Client: The target is L-rhamnose mutarotase from a Gemmatimonadota bacterium: MQQFGLTLELKDDPEIIAKYKEFHANPWLEPLQGAKDVGVVDMKIFLLGTRMFMYLTAVDDFVPERDFARYMEQNPKAREWDDLMRTFQQKVPEAKEDEWWATMELVFDMQLHI

The starting nanobody, numbered sequentially along its chain, is: QVQLQESGGGLVQAGGSLRLSCTVSGRTEDIKMMGWFRQAAGKGREFVAAMILGEDFTYHTDSVKGRFTISKDSAKNTMYLQMNSLKPEDTAVYYCAHSTRIVQLDDEDEMENWGQGTQVTVSS

Folding the sequences together gives this model.
């Protein structure tokens, strides 16, 4: 099972932040099923101020660039959901040119030491 | 194939109210977003408010929050901008616009069709 850390920001507007949380309290179900279909096992998103952290777990043969592209191609609702979420979001300054959610470096894994 | 027609502009005293209408005709079933923009004399066009159709979400630029309200009457294919507590700084030509894609809320470059505009003049 693979683990990934990603980061992104919300636009700094209370109405946008509130609506983003509302959408994630009652999300569209088709994108969730689409993510599971391409090998996502679990996804948790944390928010502090405007900064978000996503902890994503996936099957061993999951490849982020390839399989998120499959996710977007296989499900029109997933593409529409992503477009909608981007209206609330903005890149972190550290994001690469081809990234929306920026990939974070894993710097400590306790299980590797016990 | 989508046409937009604004109405409801005019001259009003500061502190007054106006309601703008944007009547939509043509192929309306593909519209995902609609918005209001305005242009004061000698200035660039600026975002006022937008709505994402079907998601019950509206967004207003900071300078009009609490004073302006965007809304839609689907039976009449008409979008509105209720403008309350008007200030001289609100004087501008107001335009409605649409997109068949969900785009950034304030992105005028992604809007596909525009109305001709309606003048709002707020006297001090």
């Amino acid at each position: 099972m693979q683990q990934f850390g990603l980061t992104l920001e919300l636009k700094d507007d209370p109405e946008i932040i509130a609506k983003y949380k509302e959408f994630h309290a009652n999300p569209w179900l088709e994108p969730l099923q689409g993510a599971k279909d391409v090998g996502v096992v679990d996804m948790k998103i944390f928010l502090l101020g405007t900064r978000m952290f996503m902890y994503l777990t996936a099957v061993d043969d999951f490849v982020p660039e390839r399989d998120f592209a499959r996710y977007m191609e296989q499900n029109p609702k997933a593409r529409e959901w992503d477009d909608l979420m981007r209206t609330f979001q903005q890149k972190v300054p550290e994001a690469k040119e081809d990234e929306w959610w920026a990939t974070m470096e894993l710097v400590f894994d306790m299980q590797l030491h016990i | 194939q989508v046409q937009l027609q604004e109405s409801g502009g005019g001259l009003v005293q500061a502190g007054g109210s106006l309601r703008l209408s944007c009547t939509v005709s043509g192929r309306t079933e593909d519209i995902k977003m609609m918005g209001w923009f305005r242009q004061a004399a000698g200035k660039g066009r600026e975002f006022v408010a937008a709505m994402i159709l079907g998601e019950d979400f509206t967004y207003h630029t900071d300078s009009v929050k609490g004073r302006f309200t965007i809304s839609k009457d689907s039976a009449k294919n008409t979008m509105y901008l209720q403008m309350n507590s008007l200030k001289p700084e609100d004087t501008a030509v107001y335009y409605c616009a649409h997109s068949t894609r969900i785009v950034q809320l304030d992105d005028e470059d992604e809007m596909e069709n525009w109305g001709q505009g309606t003048q709002v003049t707020v006297s001090s």

Consultant: All structures and outcomes here are model predictions, untested by experiment.

Client: Would Y59R likely compromise the binder's hold on the target?

Consultant: Yes, the predicted hold is far weaker. Y59, in CDR2, rests against the target's I16, and with arginine no reliable bound arrangement emerges. A flexible, charged side chain probably replaces the ring poorly on that nonpolar surface. The starting design remains the parent.

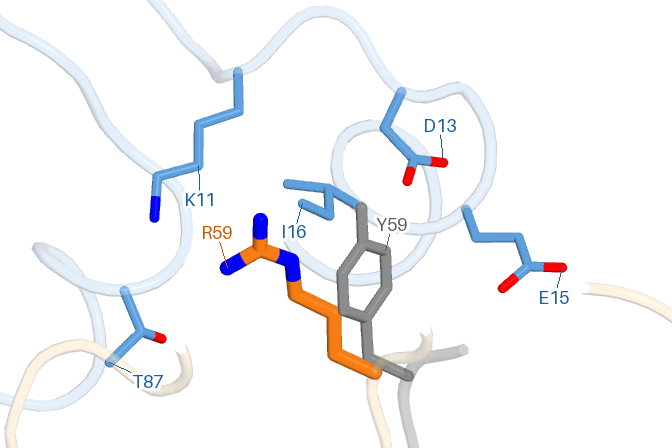
Y59R near target residues D13, E15 and I16, with the old side chain gray, the new one orange and the target's residues blue. Dashes in these pictures mark polar contacts in a single prediction; only those that persist from model to model count as bonds in the text.

Client: How would I52E/D56N change the interaction?

Consultant: It is expected to weaken it greatly. In the parent's CDR2, I52 meets target L84 and D56 makes a backbone hydrogen bond with target K19. This candidate cannot be placed with confidence. Putting a charge against leucine may be costly, but either mutation could be responsible.

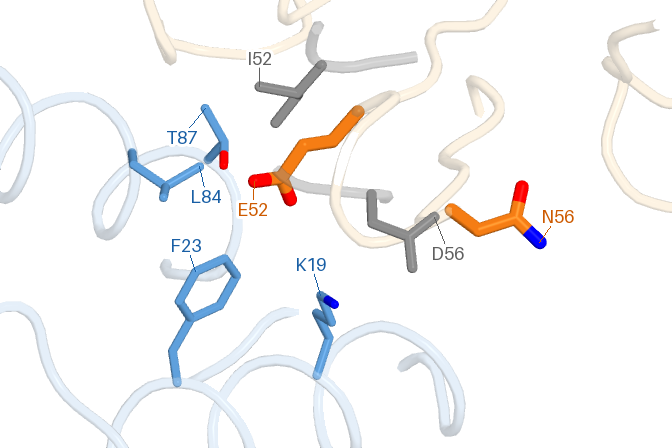
I52E/D56N near target K19, F23 and L84.

Client: Weaker or stronger: the binder with F57R?

Consultant: Much weaker, by prediction. F57 in CDR2 lies against target K19 and F88, whereas the arginine candidate finds no convincing position. It plausibly loses aromatic packing while bringing a positive charge toward the lysine.

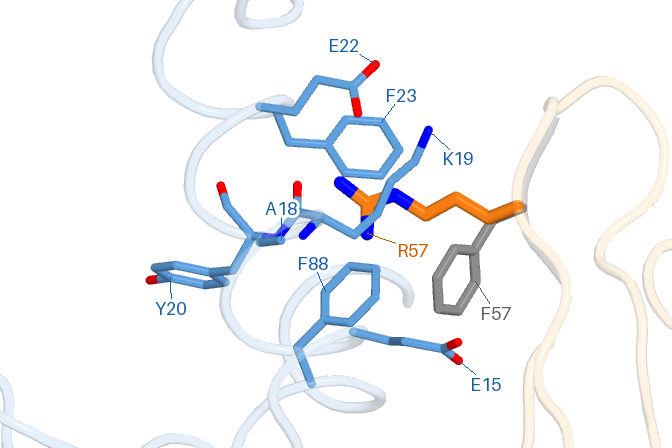
F57R laid onto the parent's pose, near target E15, K19 and F88.

Client: Would I102Y likely loosen the hold?

Consultant: Unlikely; the predicted hold tightens greatly, and this becomes the parent. Like isoleucine, the CDR3 tyrosine contacts target E80, D83 and L84, but its broad ring may cover that helix better. CDR2 also adjusts: I52 gains target F88 and F57 gains target E15 and I16, while E55 leaves target W28 and D56 loses its bond with target K19.

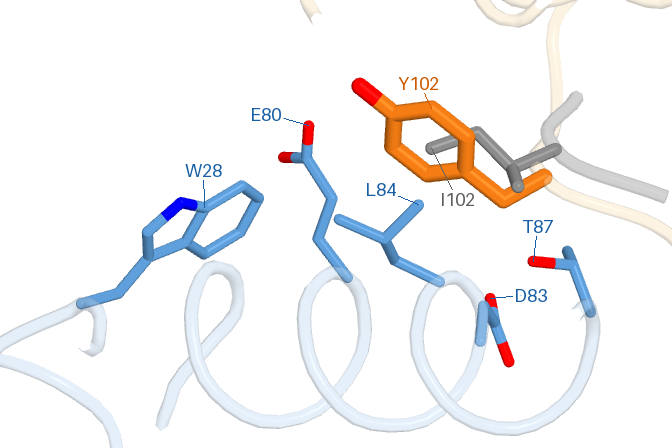
I102Y beside target E80, D83 and L84.

Client: What would L105F do to the interaction?

Consultant: It is predicted to strengthen it, so L105F joins I102Y in the parent. In CDR3, L105 only grazes target K11, I16 and T87, while phenylalanine settles against T87. The larger side chain seems to close a gap.

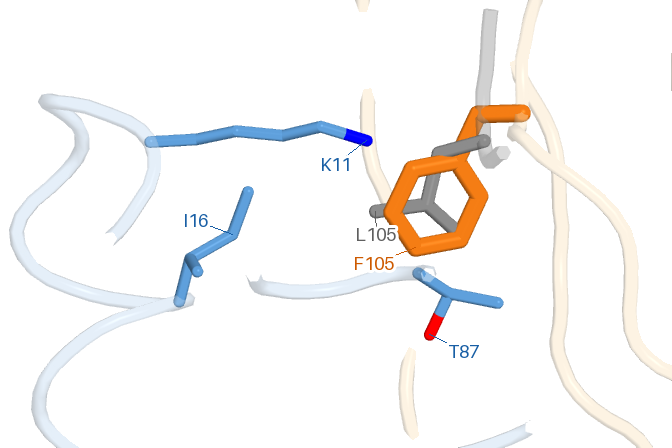
L105F beside target K11, I16 and T87.

Client: Weaker or stronger with V103Q/Q104I?

Consultant: Far weaker in the model. Q104 in CDR3 hydrogen-bonds to target K11 and the backbone of target R86. Isoleucine's side chain can make neither bond and merely brushes target K11 and T87. Binder position 103 skims T87 either way. The lost bonds are a plausible cause, though V103Q may contribute.

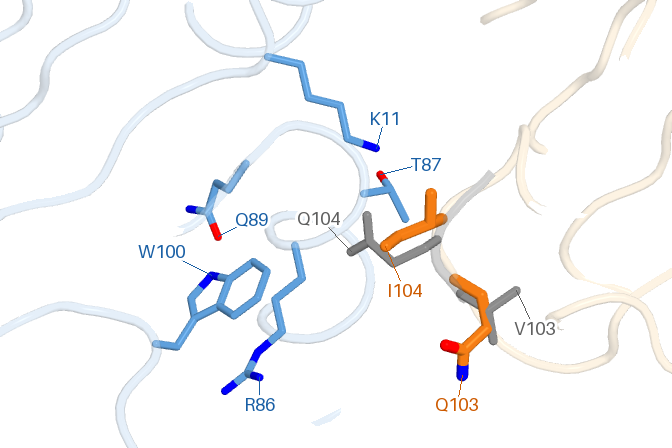
V103Q/Q104I near target K11, R86 and T87.

Client: Would K32L/Y102V likely compromise the hold?

Consultant: Yes, a severe loss is predicted. The parent's K32, in CDR1, forms a salt bridge with target E80, which the binder's Y102 also touches. The candidate has no dependable binding geometry. It gives up both the charge and the ring, so their effects cannot be separated.

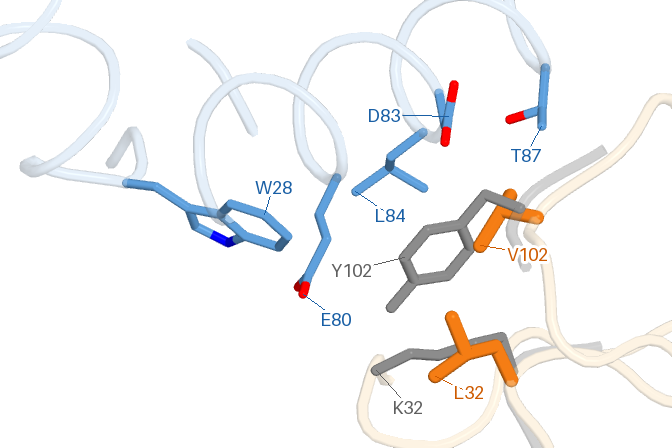
K32L/Y102V near target E80, D83 and L84.

Client: How would I52L/Y102K change the interaction?

Consultant: It is expected to weaken it sharply. Binder position 52 trades target L84 and F88 for T87, and K102 keeps target D83 and L84 but misses E80. The binder's F57 also loses target E15 and I16. New contacts, including a salt bridge from binder R101 to target D83, apparently cannot offset the disturbed packing.

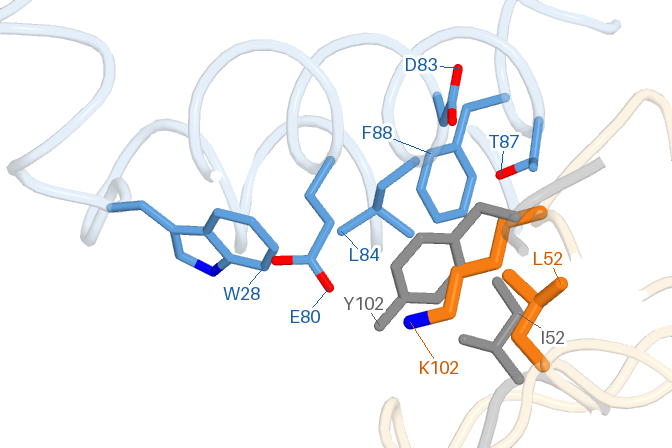
I52L/Y102K near target D83, L84, T87 and F88.

Client: Weaker or stronger: the binder with V103G?

Consultant: Much weaker, as modelled. Valine and glycine both make only glancing contact with target T87. Elsewhere, binder F57 loses target E15, while binder E55 and Y59 gain target L84 and D13, respectively. These contacts don't explain so large a drop; perhaps glycine leaves CDR3 too flexible.

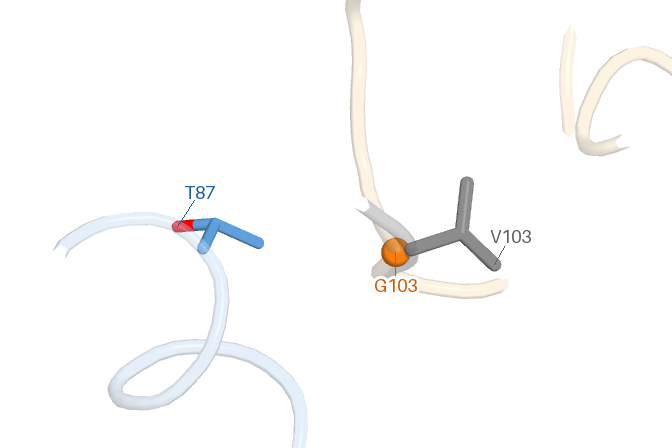
V103G beside target T87.

Client: Would F57L/V103Y likely loosen the hold?

Consultant: Yes, the predicted hold is far looser. Binder L57 retains target E15, I16 and F88 but loses K19, and position 103 still hardly reaches target T87. Binder E55 swaps its backbone hydrogen bond with K19 for a salt bridge. Losing the ring along that lysine may matter, though neither mutation is assessed alone.

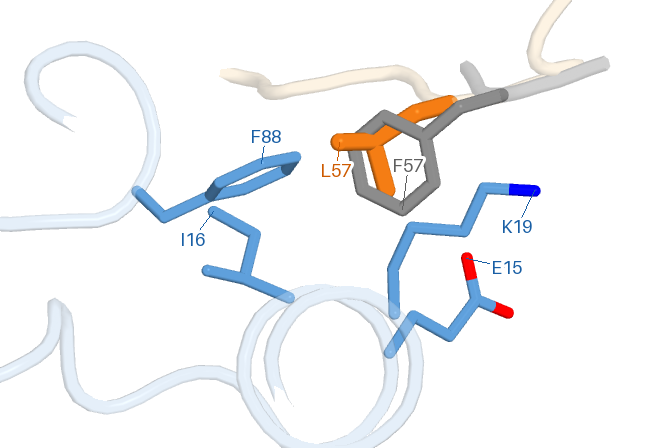
F57L beside target E15, I16, K19 and F88.

Client: How would Y102I affect the interaction?

Consultant: It is predicted to weaken it greatly. Restoring isoleucine keeps target D83 and L84 but gives up E80, and binder I52 and F57 lose target F88 and E15, respectively. Tyrosine may therefore help seat CDR2 as well as cover its own patch.

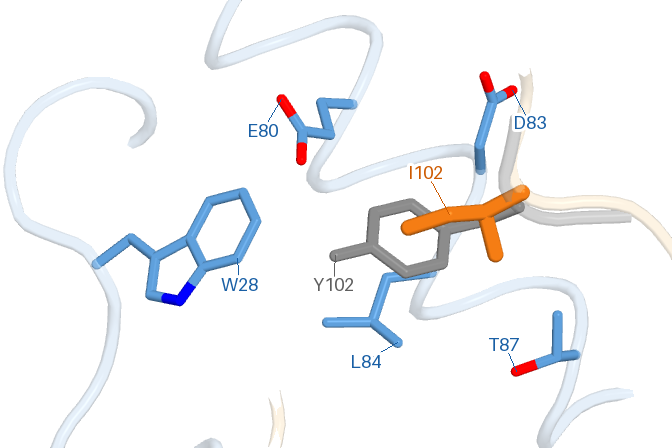
Y102I beside target E80, D83 and L84.

Client: Weaker or stronger with D56A/Y102W?

Consultant: Far weaker, by prediction. Tryptophan meets target E80, D83 and L84 just as tyrosine does, binder position 56 stays marginal to target K19, and binder M33 gains target T87. The contacts leave this unexplained. The bulkier ring may fit poorly, or D56 may support CDR2's shape.

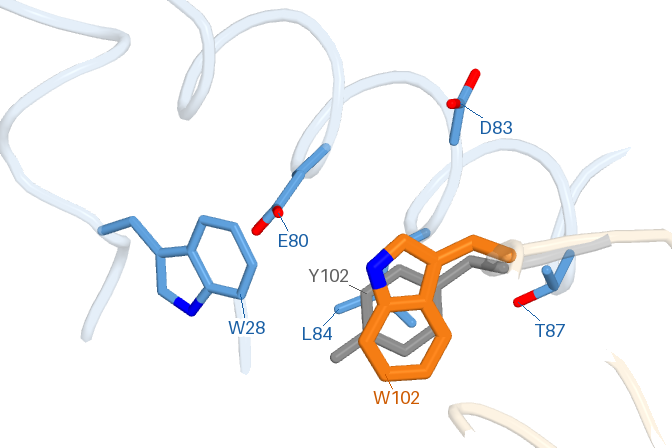
Y102W beside target E80, D83 and L84.

Client: Would K32H/Y102D likely compromise the hold?

Consultant: Yes, a large loss is expected. Binder H32 has no stable partner, so the salt bridge to target E80 disappears. Binder D102 leaves target D83 and L84 for W28 and a backbone hydrogen bond with E80, but also places its negative charge near E80. Together, the mutations probably replace attraction with repulsion.

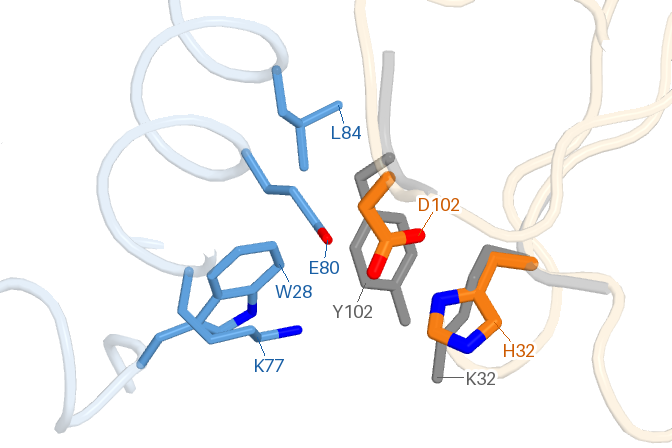
K32H/Y102D near target W28, K77 and E80, with the parent laid onto the new pose.

Client: How would Y102L change the interaction?

Consultant: In the model, it weakens it greatly. Leucine contacts target D83 and L84 but lacks tyrosine's contact with E80, and binder I52 loses target F88. Hydrophobicity alone seems insufficient here without the ring's reach and shape.

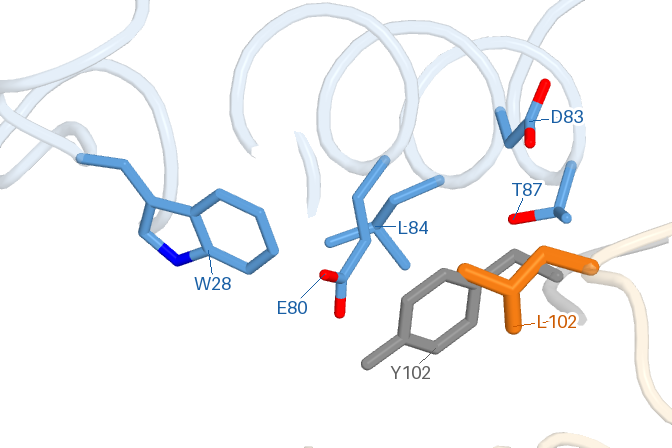
Y102L beside target E80, D83 and L84.

Client: Weaker or stronger: the binder with E55Q/F105W?

Consultant: Stronger, as predicted, and both mutations enter the parent. Q55 in CDR2 keeps the backbone hydrogen bond with target K19 and the contact with F23, and adds L84. Binder W105 spreads beyond target T87 to I16 and F88, although binder F57 loses target E15. Wider nonpolar coverage may help, as may removing a negative charge near the acidic helix, but neither mutation can be credited alone.

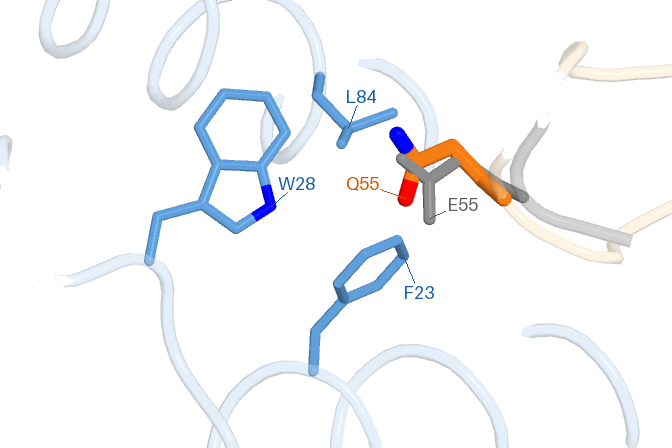
E55Q beside target F23, W28 and L84.

Client: On this parent, would Y102L likely compromise the hold?

Consultant: Yes, the predicted hold is again far weaker. Leucine keeps target D83 and L84 and loses E80, this time with no contact changes elsewhere. That suggests tyrosine's local fit matters in itself.

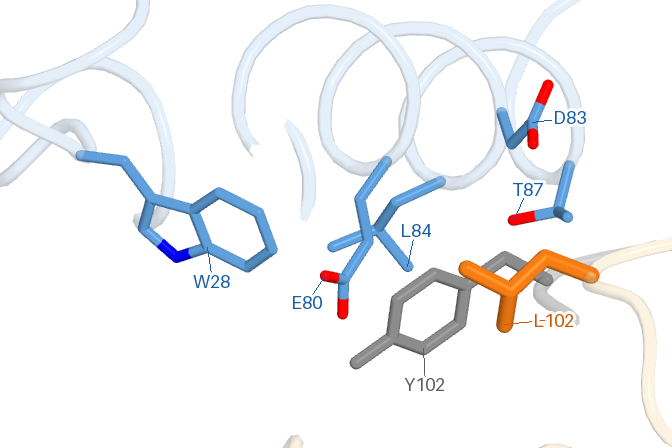
Y102L near target W28, E80, D83 and L84.

Client: Which design is best overall?

Consultant: The one carrying E55Q/I102Y/L105W, predicted to bind far better than the start, with a confidently modelled interface: QVQLQESGGGLVQAGGSLRLSCTVSGRTEDIKMMGWFRQAAGKGREFVAAMILGQDFTYHTDSVKGRFTISKDSAKNTMYLQMNSLKPEDTAVYYCAHSTRYVQWDDEDEMENWGQGTQVTVSS

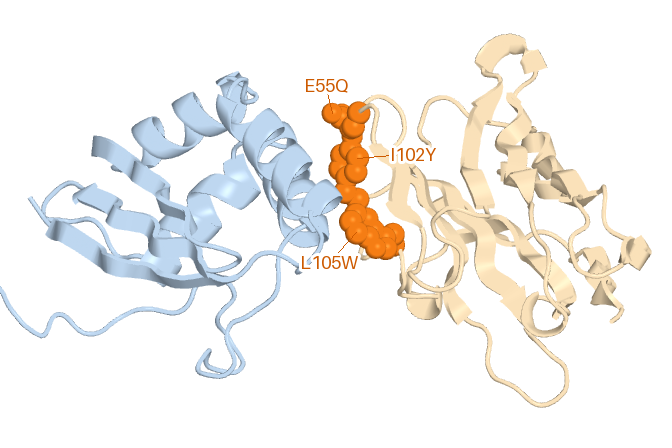
The final complex, with the target pale blue, the binder pale orange and the E55Q/I102Y/L105W side chains as orange spheres.

Client: What does this target want from a binder?

Consultant: The predictions favor aromatic packing on its helices, bordered by polar contacts. The clearest preference is tyrosine at binder position 102, across target E80, D83 and L84. Position 105 favors a large aromatic against target T87, with tryptophan alongside a neutral Q55 the best combination seen. In CDR2, keep the rings of F57, against target K19 and F88, and Y59, against target I16. Keep the binder's V103 too, despite its slight contact.

Evidence from paired mutations, which is less certain, favors the binder's positive K32 opposite target E80, nonpolar I52 against target L84, and hydrogen-bonding Q104 facing target K11 and R86. The predictions discourage arginine at binder positions 57 or 59, glycine at 103, and aliphatic or probably charged side chains at 102.